# Fitting a minibinder to ribosomal protein uS11

How does a small helical protein grip a surface that mixes exposed hydrophobic side chains with hydroxyls, amides and plenty of positive charge? It has to cover the greasy parts while compensating polar groups for the water they lose. That is the problem posed by small ribosomal subunit protein uS11 from Flavobacterium psychrophilum.

The target sequence: MAKASTKKRKVIVESIGEAHISATFNNIIISLTNKKGEVVSWSSAGKMGFRGSKKNTPYAAQMAAEDCSKVAMEAGMKKVKVYVKGPGNGRESAIRSLHNAGIEVTEIIDVTPLPHNGCRPPKRRRV

The starting minibinder, 91 residues long: GLSPEDEEFLEDFEEEMEMQGEVNSKPTVARAETQMGAHLLRYAVENLSSEEAKEEAREIFEEIMRRMAEREELYREPVEEARRLARELLQ

The two are predicted to dock like this:
């Protein structure tokens, strides 16, 4: 692998990497990483300016995917394996938008954990 | 206190950190999630206006990192890497 980064926030150039998509009912976060899981670029519905229920829409997912793909492609990324978790409505839109931006999606792996009914902790912090 | 804008940002930041803190992952996914936490912290510090809000963001980051490392042994090394990354990004 050629040396791509020096002393600025320059990302390492990798043609084959990973896409990590976390799509819950409330938000979507997309990161594009190298094979070791080191983040090259990322975006989210919140970073794109969406709020509340609009964060969980296909359009917000599209905007986030386009944003992070542009950066990763400029750094040389061409192909990704997608790890996706969560039931959110934006996950298909995010994957499609990665493809439409020019990144080849080679594989899609669902890593959604098993459901845990009633296990979500309430807020009990900030003292 | 905090301005309304900083409070809203911190709410979004905390939600995003909680998304990354859900475990059930392969090692490469664990590294990606913990590193994403460091990038989210850098982004929050860049966008928050008060030092009080920035410190709260750091506390949220550390709480989530601690929880991941406590829940899953495979997150221990990635969490340490993410803490170092956060320090580098915030310089």
């Amino acid at each position: 692998m050629a040396k791509a980064s020096t002393k600025k926030r320059k990302v390492i150039v990798e043609s084959i990497g990973e896409a990590h998509i976390s799509a819950t009912f409330n938000n979507i976060i997309i990161s594009l990483t190298n094979k070791k899981g080191e983040v090259v670029s990322w975006s989210s519905a919140g970073k794109m300016g969406f709020r509340g229920s609009k964060k969980n829409t296909p359009y917000a997912a599209q905007m986030a995917a386009e944003d992070c793909s542009k950066v990763a492609m400029e750094a040389g990324m061409k192909k990704v394996k997608v790890y996706v978790k969560g039931p959110g409505n934006g996950r298909e839109s995010a994957i499609r938008s990665l493809h439409n931006a020019g990144i080849e999606v080679t594989e899609i792996i669902d890593v959604t954990p098993l459901p845990h009914n009633g296990c979500r902790p309430p807020k009990r912090r900030r003292v | 206190g905090l301005s309304p804008e900083d409070e809203e940002f911190l709410e979004d930041f905390e939600e995003e950190m909680e998304m990354q803190g859900e475990v059930n992952s392969k090692p490469t996914v664990a590294r990606a999630e913990t590193q994403m936490g460091a990038h989210l912290l850098r982004y929050a510090v860049e966008n928050l206006s008060s030092e009080e809000a920035k410190e709260e963001a750091r506390e949220i980051f550390e709480e989530i990192m601690r929880r991941m490392a406590e829940r899953e042994e495979l997150y221990r090394e990635p969490v340490e890497e993410a803490r170092r990354l956060a320090r580098e990004l915030l310089q």

Nothing here is measured in a lab: all structures and binding effects are computational predictions.

At the start, the binder's first helix lies against target S22, T24 and I29, while its second runs past target Y83, H20 and W42. Each round makes one or more substitutions in the template, meaning the best binder so far.

## Round 1: T28E

Up, down or flat: how does T28E affect predicted binding? Flat, so the template stands.

In helix 2, binder T28 hydrogen-bonds to target E18 and the backbone of target K35. Glutamate gives up those bonds and brings like charge close to target E18. The tie suggests that the threonine's bonds add little net benefit.

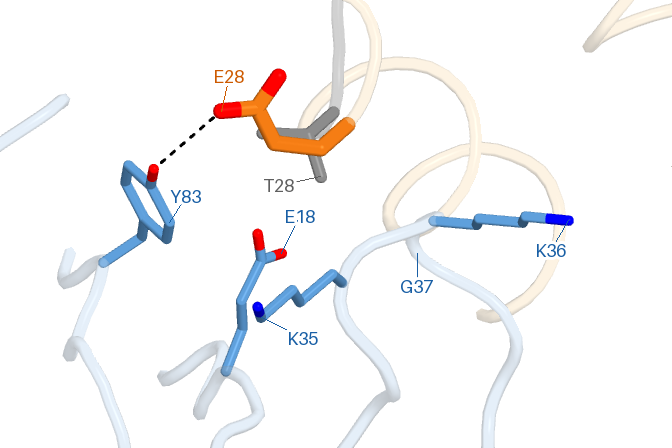
T28E near target E18, K35 and Y83, with the old side chain gray, the new one orange and target residues blue. Each close-up shows one of several predicted models, with close polar atoms joined by dashes; some don't hold up in repeat predictions, and the text doesn't count them.

## Round 2: N24V

Can we make N24V without losing binding? Yes, it is expected to hold steady, and the template is unchanged.

Binder N24 sits in a loop, grazing target V111 and P113. Valine finds no lasting contact, so little appears to be at stake.

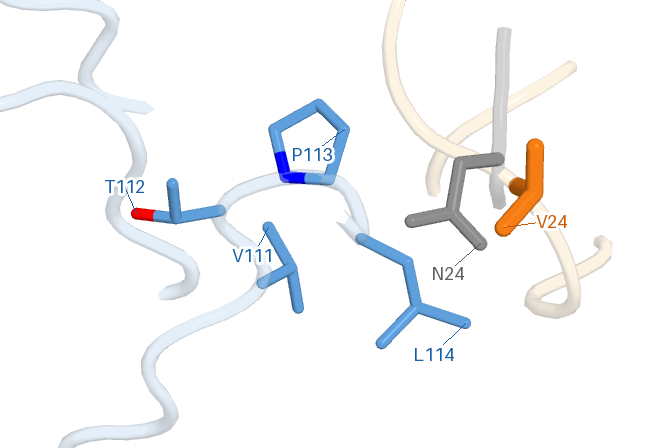
N24V beside target V111 and P113.

## Round 3: E33D

Is binding impaired by E33D? No, it is predicted to be preserved, though the substitution is not adopted.

Binder E33, in helix 2, forms a salt bridge with target K85. Aspartate is one carbon shorter but keeps the bridge as the binder shifts position. Either acid seems to serve.

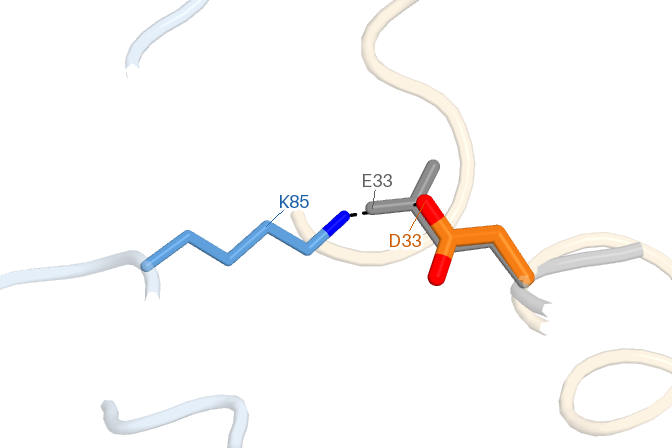
E33D with target K85.

## Round 4: M19Y

In which direction does M19Y push modelled binding? Nowhere, and the template keeps methionine.

From helix 1, binder M19 rests against target S22, T24 and I29. Tyrosine still meets T24, but reaches toward target K85 and G86, hydrogen-bonding to the latter's backbone. The old and new contacts may be a roughly even trade.

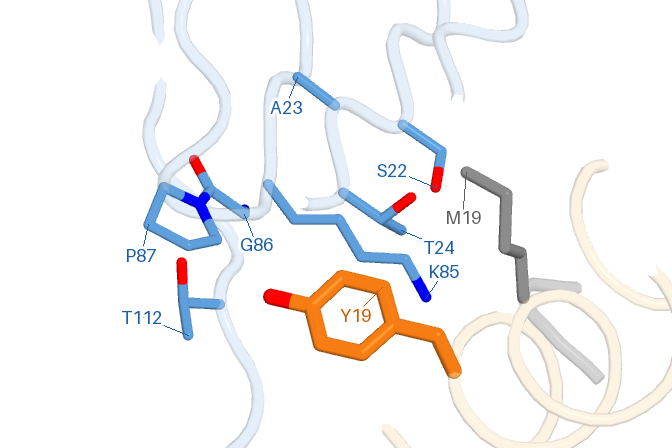
M19Y among target S22, T24, K85 and G86.

## Round 5: D12E, H39F and Y43E

Does predicted binding go up, down or stay flat with D12E, H39F and Y43E? Down, and none is kept.

Binder D12 has a salt bridge to target K55, whereas E12 leans on target N26. In helix 2, F39 covers target V39 and W42 as histidine did. Binder Y43 lies against target W42 and K47; glutamate instead pairs with target K55 and hydrogen-bonds to N27, S44 and the G46 backbone.

Taking an aromatic ring away from tryptophan may cost more than these polar contacts repay. But the binder also moves, and no single substitution can be blamed.

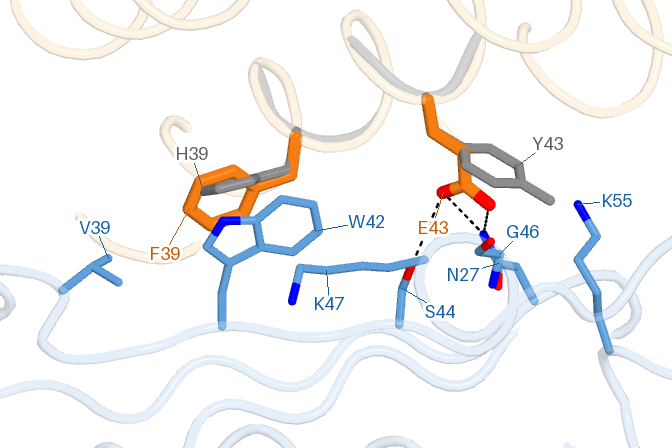
Y43E and H39F near target V39, W42 and K55, with the old binder overlaid on the new pose.

## Round 6: E72R

Can we introduce E72R without sacrificing binding? Yes, it is predicted to improve slightly, and R72 enters the template.

Neither residue at this binder loop position touches the target consistently, so contacts do not explain the gain. A less negative binder might better suit a positively charged target.

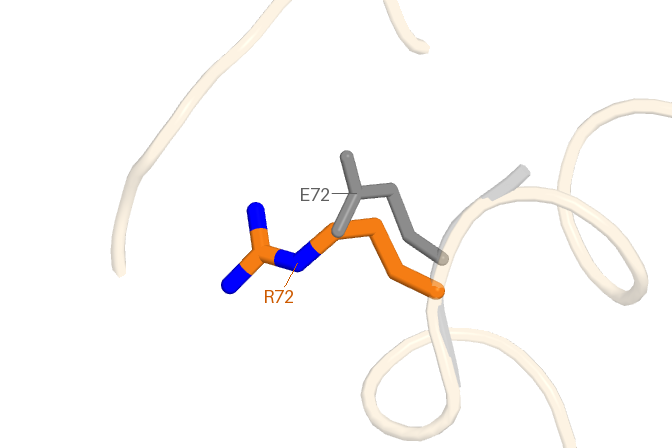
E72R, with no target residue near enough to draw.

## Round 7: E15Y

Does E15Y impair binding? No, computed binding is about the same, and E15 stays.

In this template, binder E15 in helix 1 forms a salt bridge with target K55. Tyrosine exchanges it for packing and hydrogen bonds with target T24 and N26, which plausibly make up for the lost charge pair.

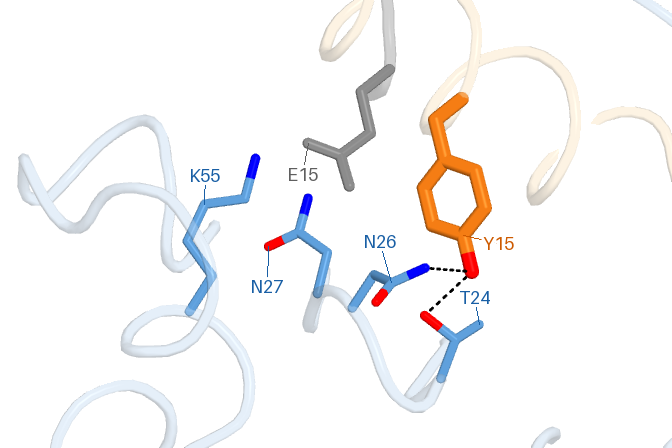
E15Y near target T24, N26 and K55.

## Round 8: M19N

Which way does M19N push predicted binding? Slightly upward, so N19 joins R72 in the template.

Binder M19 spreads across target S22, T24, N27, I28 and I29. The smaller, polar asparagine retains only the T24 packing and the bond from its own backbone to target K85. That reduced contact offers no clear reason for the gain.

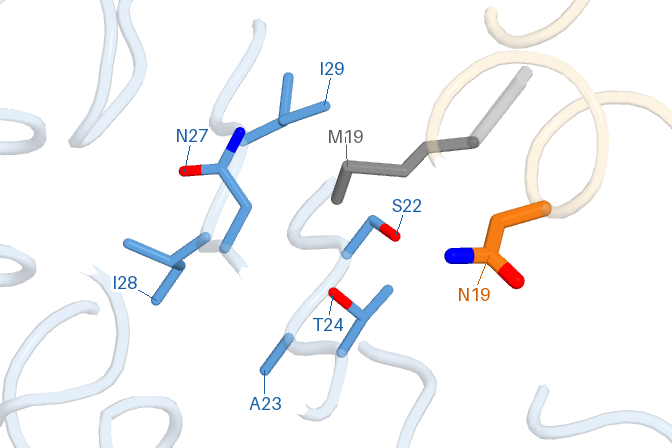
M19N facing target S22, T24 and I29.

## Round 9: E33D

Up, down or flat: what does E33D do on this template? Flat in the prediction, so E33 remains.

The salt bridge to target K85 again survives a shift in the binder's placement. In both backgrounds, the exact length of the acid seems unimportant.

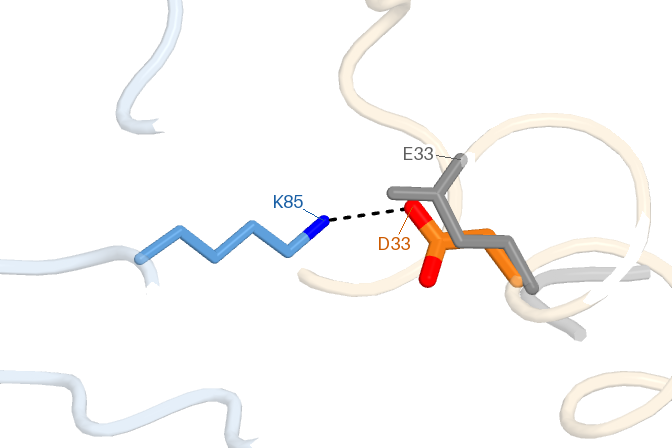
E33D beside target K85.

## Round 10: K26E

Can we swap in K26E without weakening binding? Yes, it is expected to hold, though the template keeps lysine.

Binder loop residue K26 leans on target Y83, while glutamate only brushes target V111. Tolerance of a charge reversal suggests that this position is peripheral.

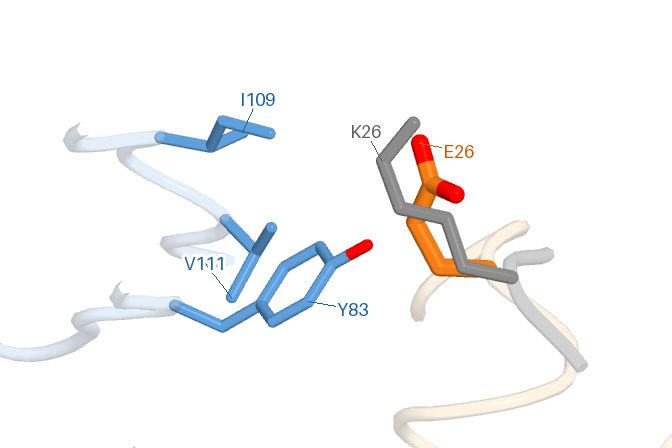
K26E near target Y83, I109 and V111.

## Round 11: N19M, N24V and T28E

Is binding impaired by combining N19M, N24V and T28E? Not at all: it is predicted to be enhanced, and all three enter the template.

Restoring binder M19 extends packing from target T24 to S22, N27, I28 and I29. Binder V24 skims target K85, V111 and P113, where asparagine had no stable contact. Binder E28 drops threonine's contacts with target E18 but stays against Y83. As the binder resettles, its E15 pairs with target K55, and its E16 and Q20 hydrogen-bond to target S44 and S22, respectively.

N24V and T28E were each neutral earlier, and methionine was slightly behind asparagine. The benefit therefore seems to depend on the combination and its background, perhaps through the new placement.

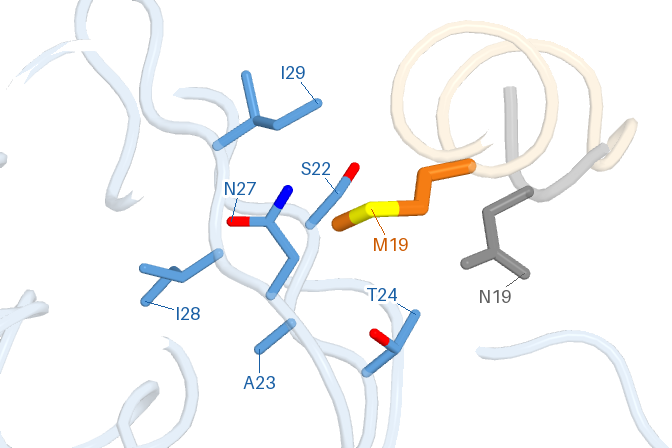
N19M against target S22, T24, N27 and I29.

## Round 12: M19E, R71E and R72E

In which direction do M19E, R71E and R72E push computed binding? Downward, and the template stands.

Binder E19 hydrogen-bonds to target T24 but loses methionine's broader packing. The binder's E15 salt bridge to target K55 also goes. Binder positions 71 and 72 have no lasting target contact before or after. Lost packing and added negative charge are both plausible causes, and this round cannot separate them.

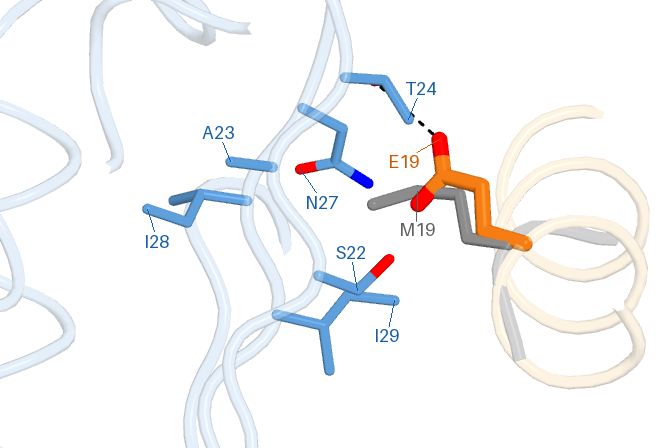
M19E near target S22, T24 and I29.

## Round 13: D12Y, M19L and E28K

Up, down or flat: where do D12Y, M19L and E28K take predicted binding? Far down, so all are discarded.

Binder D12 forms salt bridges with target R51 and K55, while the uncharged tyrosine only grazes the area around K55. Branched L19 keeps target S22 and T24 but leaves N27, I28 and I29. Binder K28 stays on target Y83 and gains a salt bridge to target E18.

Losing the aspartate's charge pairs is a reasonable suspect, but the other substitutions and a shift of the binder cloud the cause.

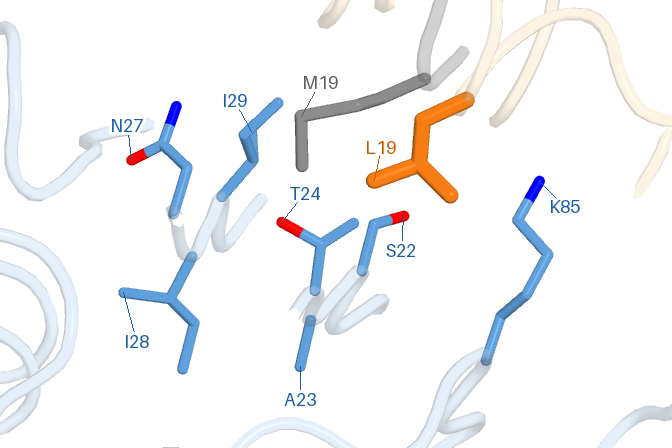
M19L among target S22, T24, I29 and K85.

## Round 14: E15T

Can we make E15T without losing binding? No, it is predicted to drop sharply, and E15 is retained.

Binder E15 hydrogen-bonds to target N27 and pairs with target K55. Short, neutral threonine scarcely reaches target N26. Tyrosine also removed the charge in round 7, on an earlier template, but supplied replacement contacts. Threonine offers almost none, and its branching near the backbone may also suit the helix poorly.

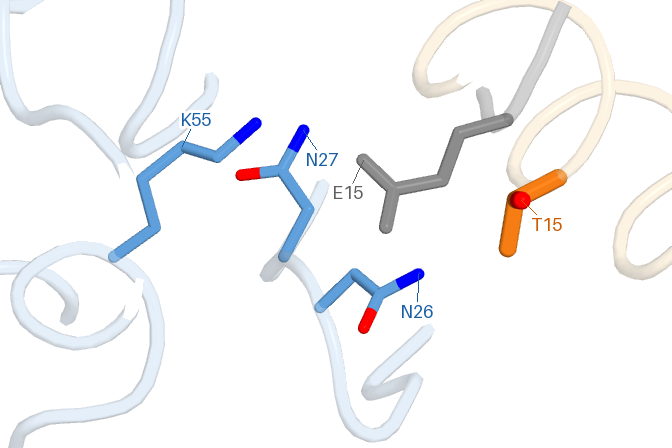
E15T beside target N26, N27 and K55.

## Round 15: V29F

Is binding impaired by V29F? Yes, severely in the prediction, so valine stays.

In helix 2, binder V29 nestles against target Y83 and V111. Phenylalanine keeps both and adds target H20, but hydrogen bonds from the binder's M19 backbone to target K85 and from its Q20 to target S22 disappear. The larger ring may disturb the fit of helix 1.

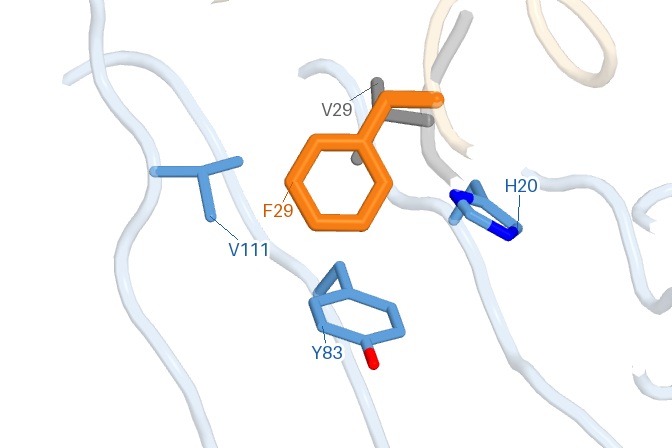
V29F among target H20, Y83 and V111.

## Round 16: M36Y

Which way does M36Y push modelled binding? Steeply downward, leaving the template unchanged.

Binder M36, in helix 2, rests on target W42. Tyrosine touches target I29 as well, yet binder E15, E16 and M19 lose their respective contacts with target K55, S44 and N27. A rigid ring may fit poorly where flexible methionine can adapt.

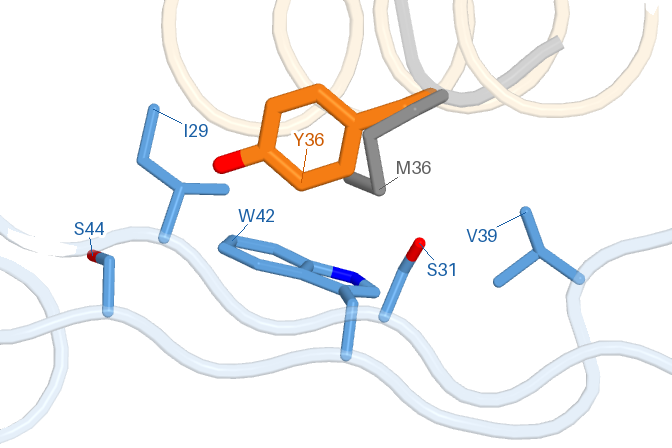
M36Y near target I29 and W42.

## What uS11 wants from a binder

The best design comes from round 11 and is predicted to bind far better than the start. It carries N24V, T28E and E72R, with methionine back at position 19.

Its sequence: GLSPEDEEFLEDFEEEMEMQGEVVSKPEVARAETQMGAHLLRYAVENLSSEEAKEEAREIFEEIMRRMAERRELYREPVEEARRLARELLQ

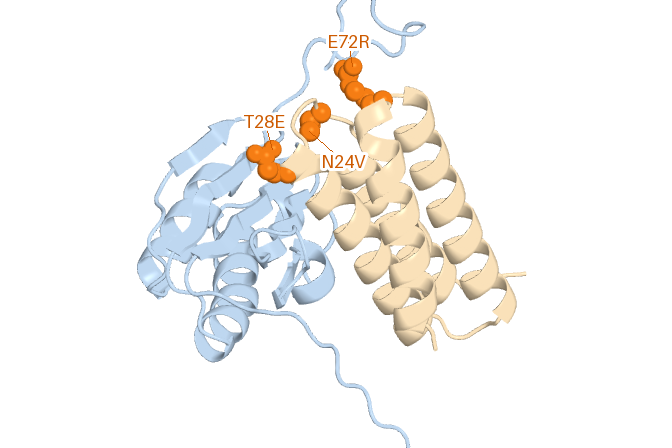
The final complex, with the target pale blue, the binder pale orange and side chains that differ from the start as orange spheres.

On helix 1, the predictions favor acids at binder positions 12 and 15, facing the target's basic patch at R51 and K55. Binder E16 and Q20 add hydrogen bonds, and M19 covers the target strands around T24 and I29, although earlier templates accept tyrosine or asparagine there.

On helix 2, they favor compact V29 against target Y83 and V111, an acid at 33 for target K85, and flexible M36 on target W42. Binder L40 and Y43 also cover that tryptophan, though neither is tested alone. Binder V24 and E28 are favored as a package with M19, and R72 helps slightly from outside the interface.

The predictions argue against bulky aromatics at binder positions 29 and 36, and against removing the acids at 12 and 15 without replacing their contacts. They favor side chains that let both helices sit well together over ones that merely add a local contact.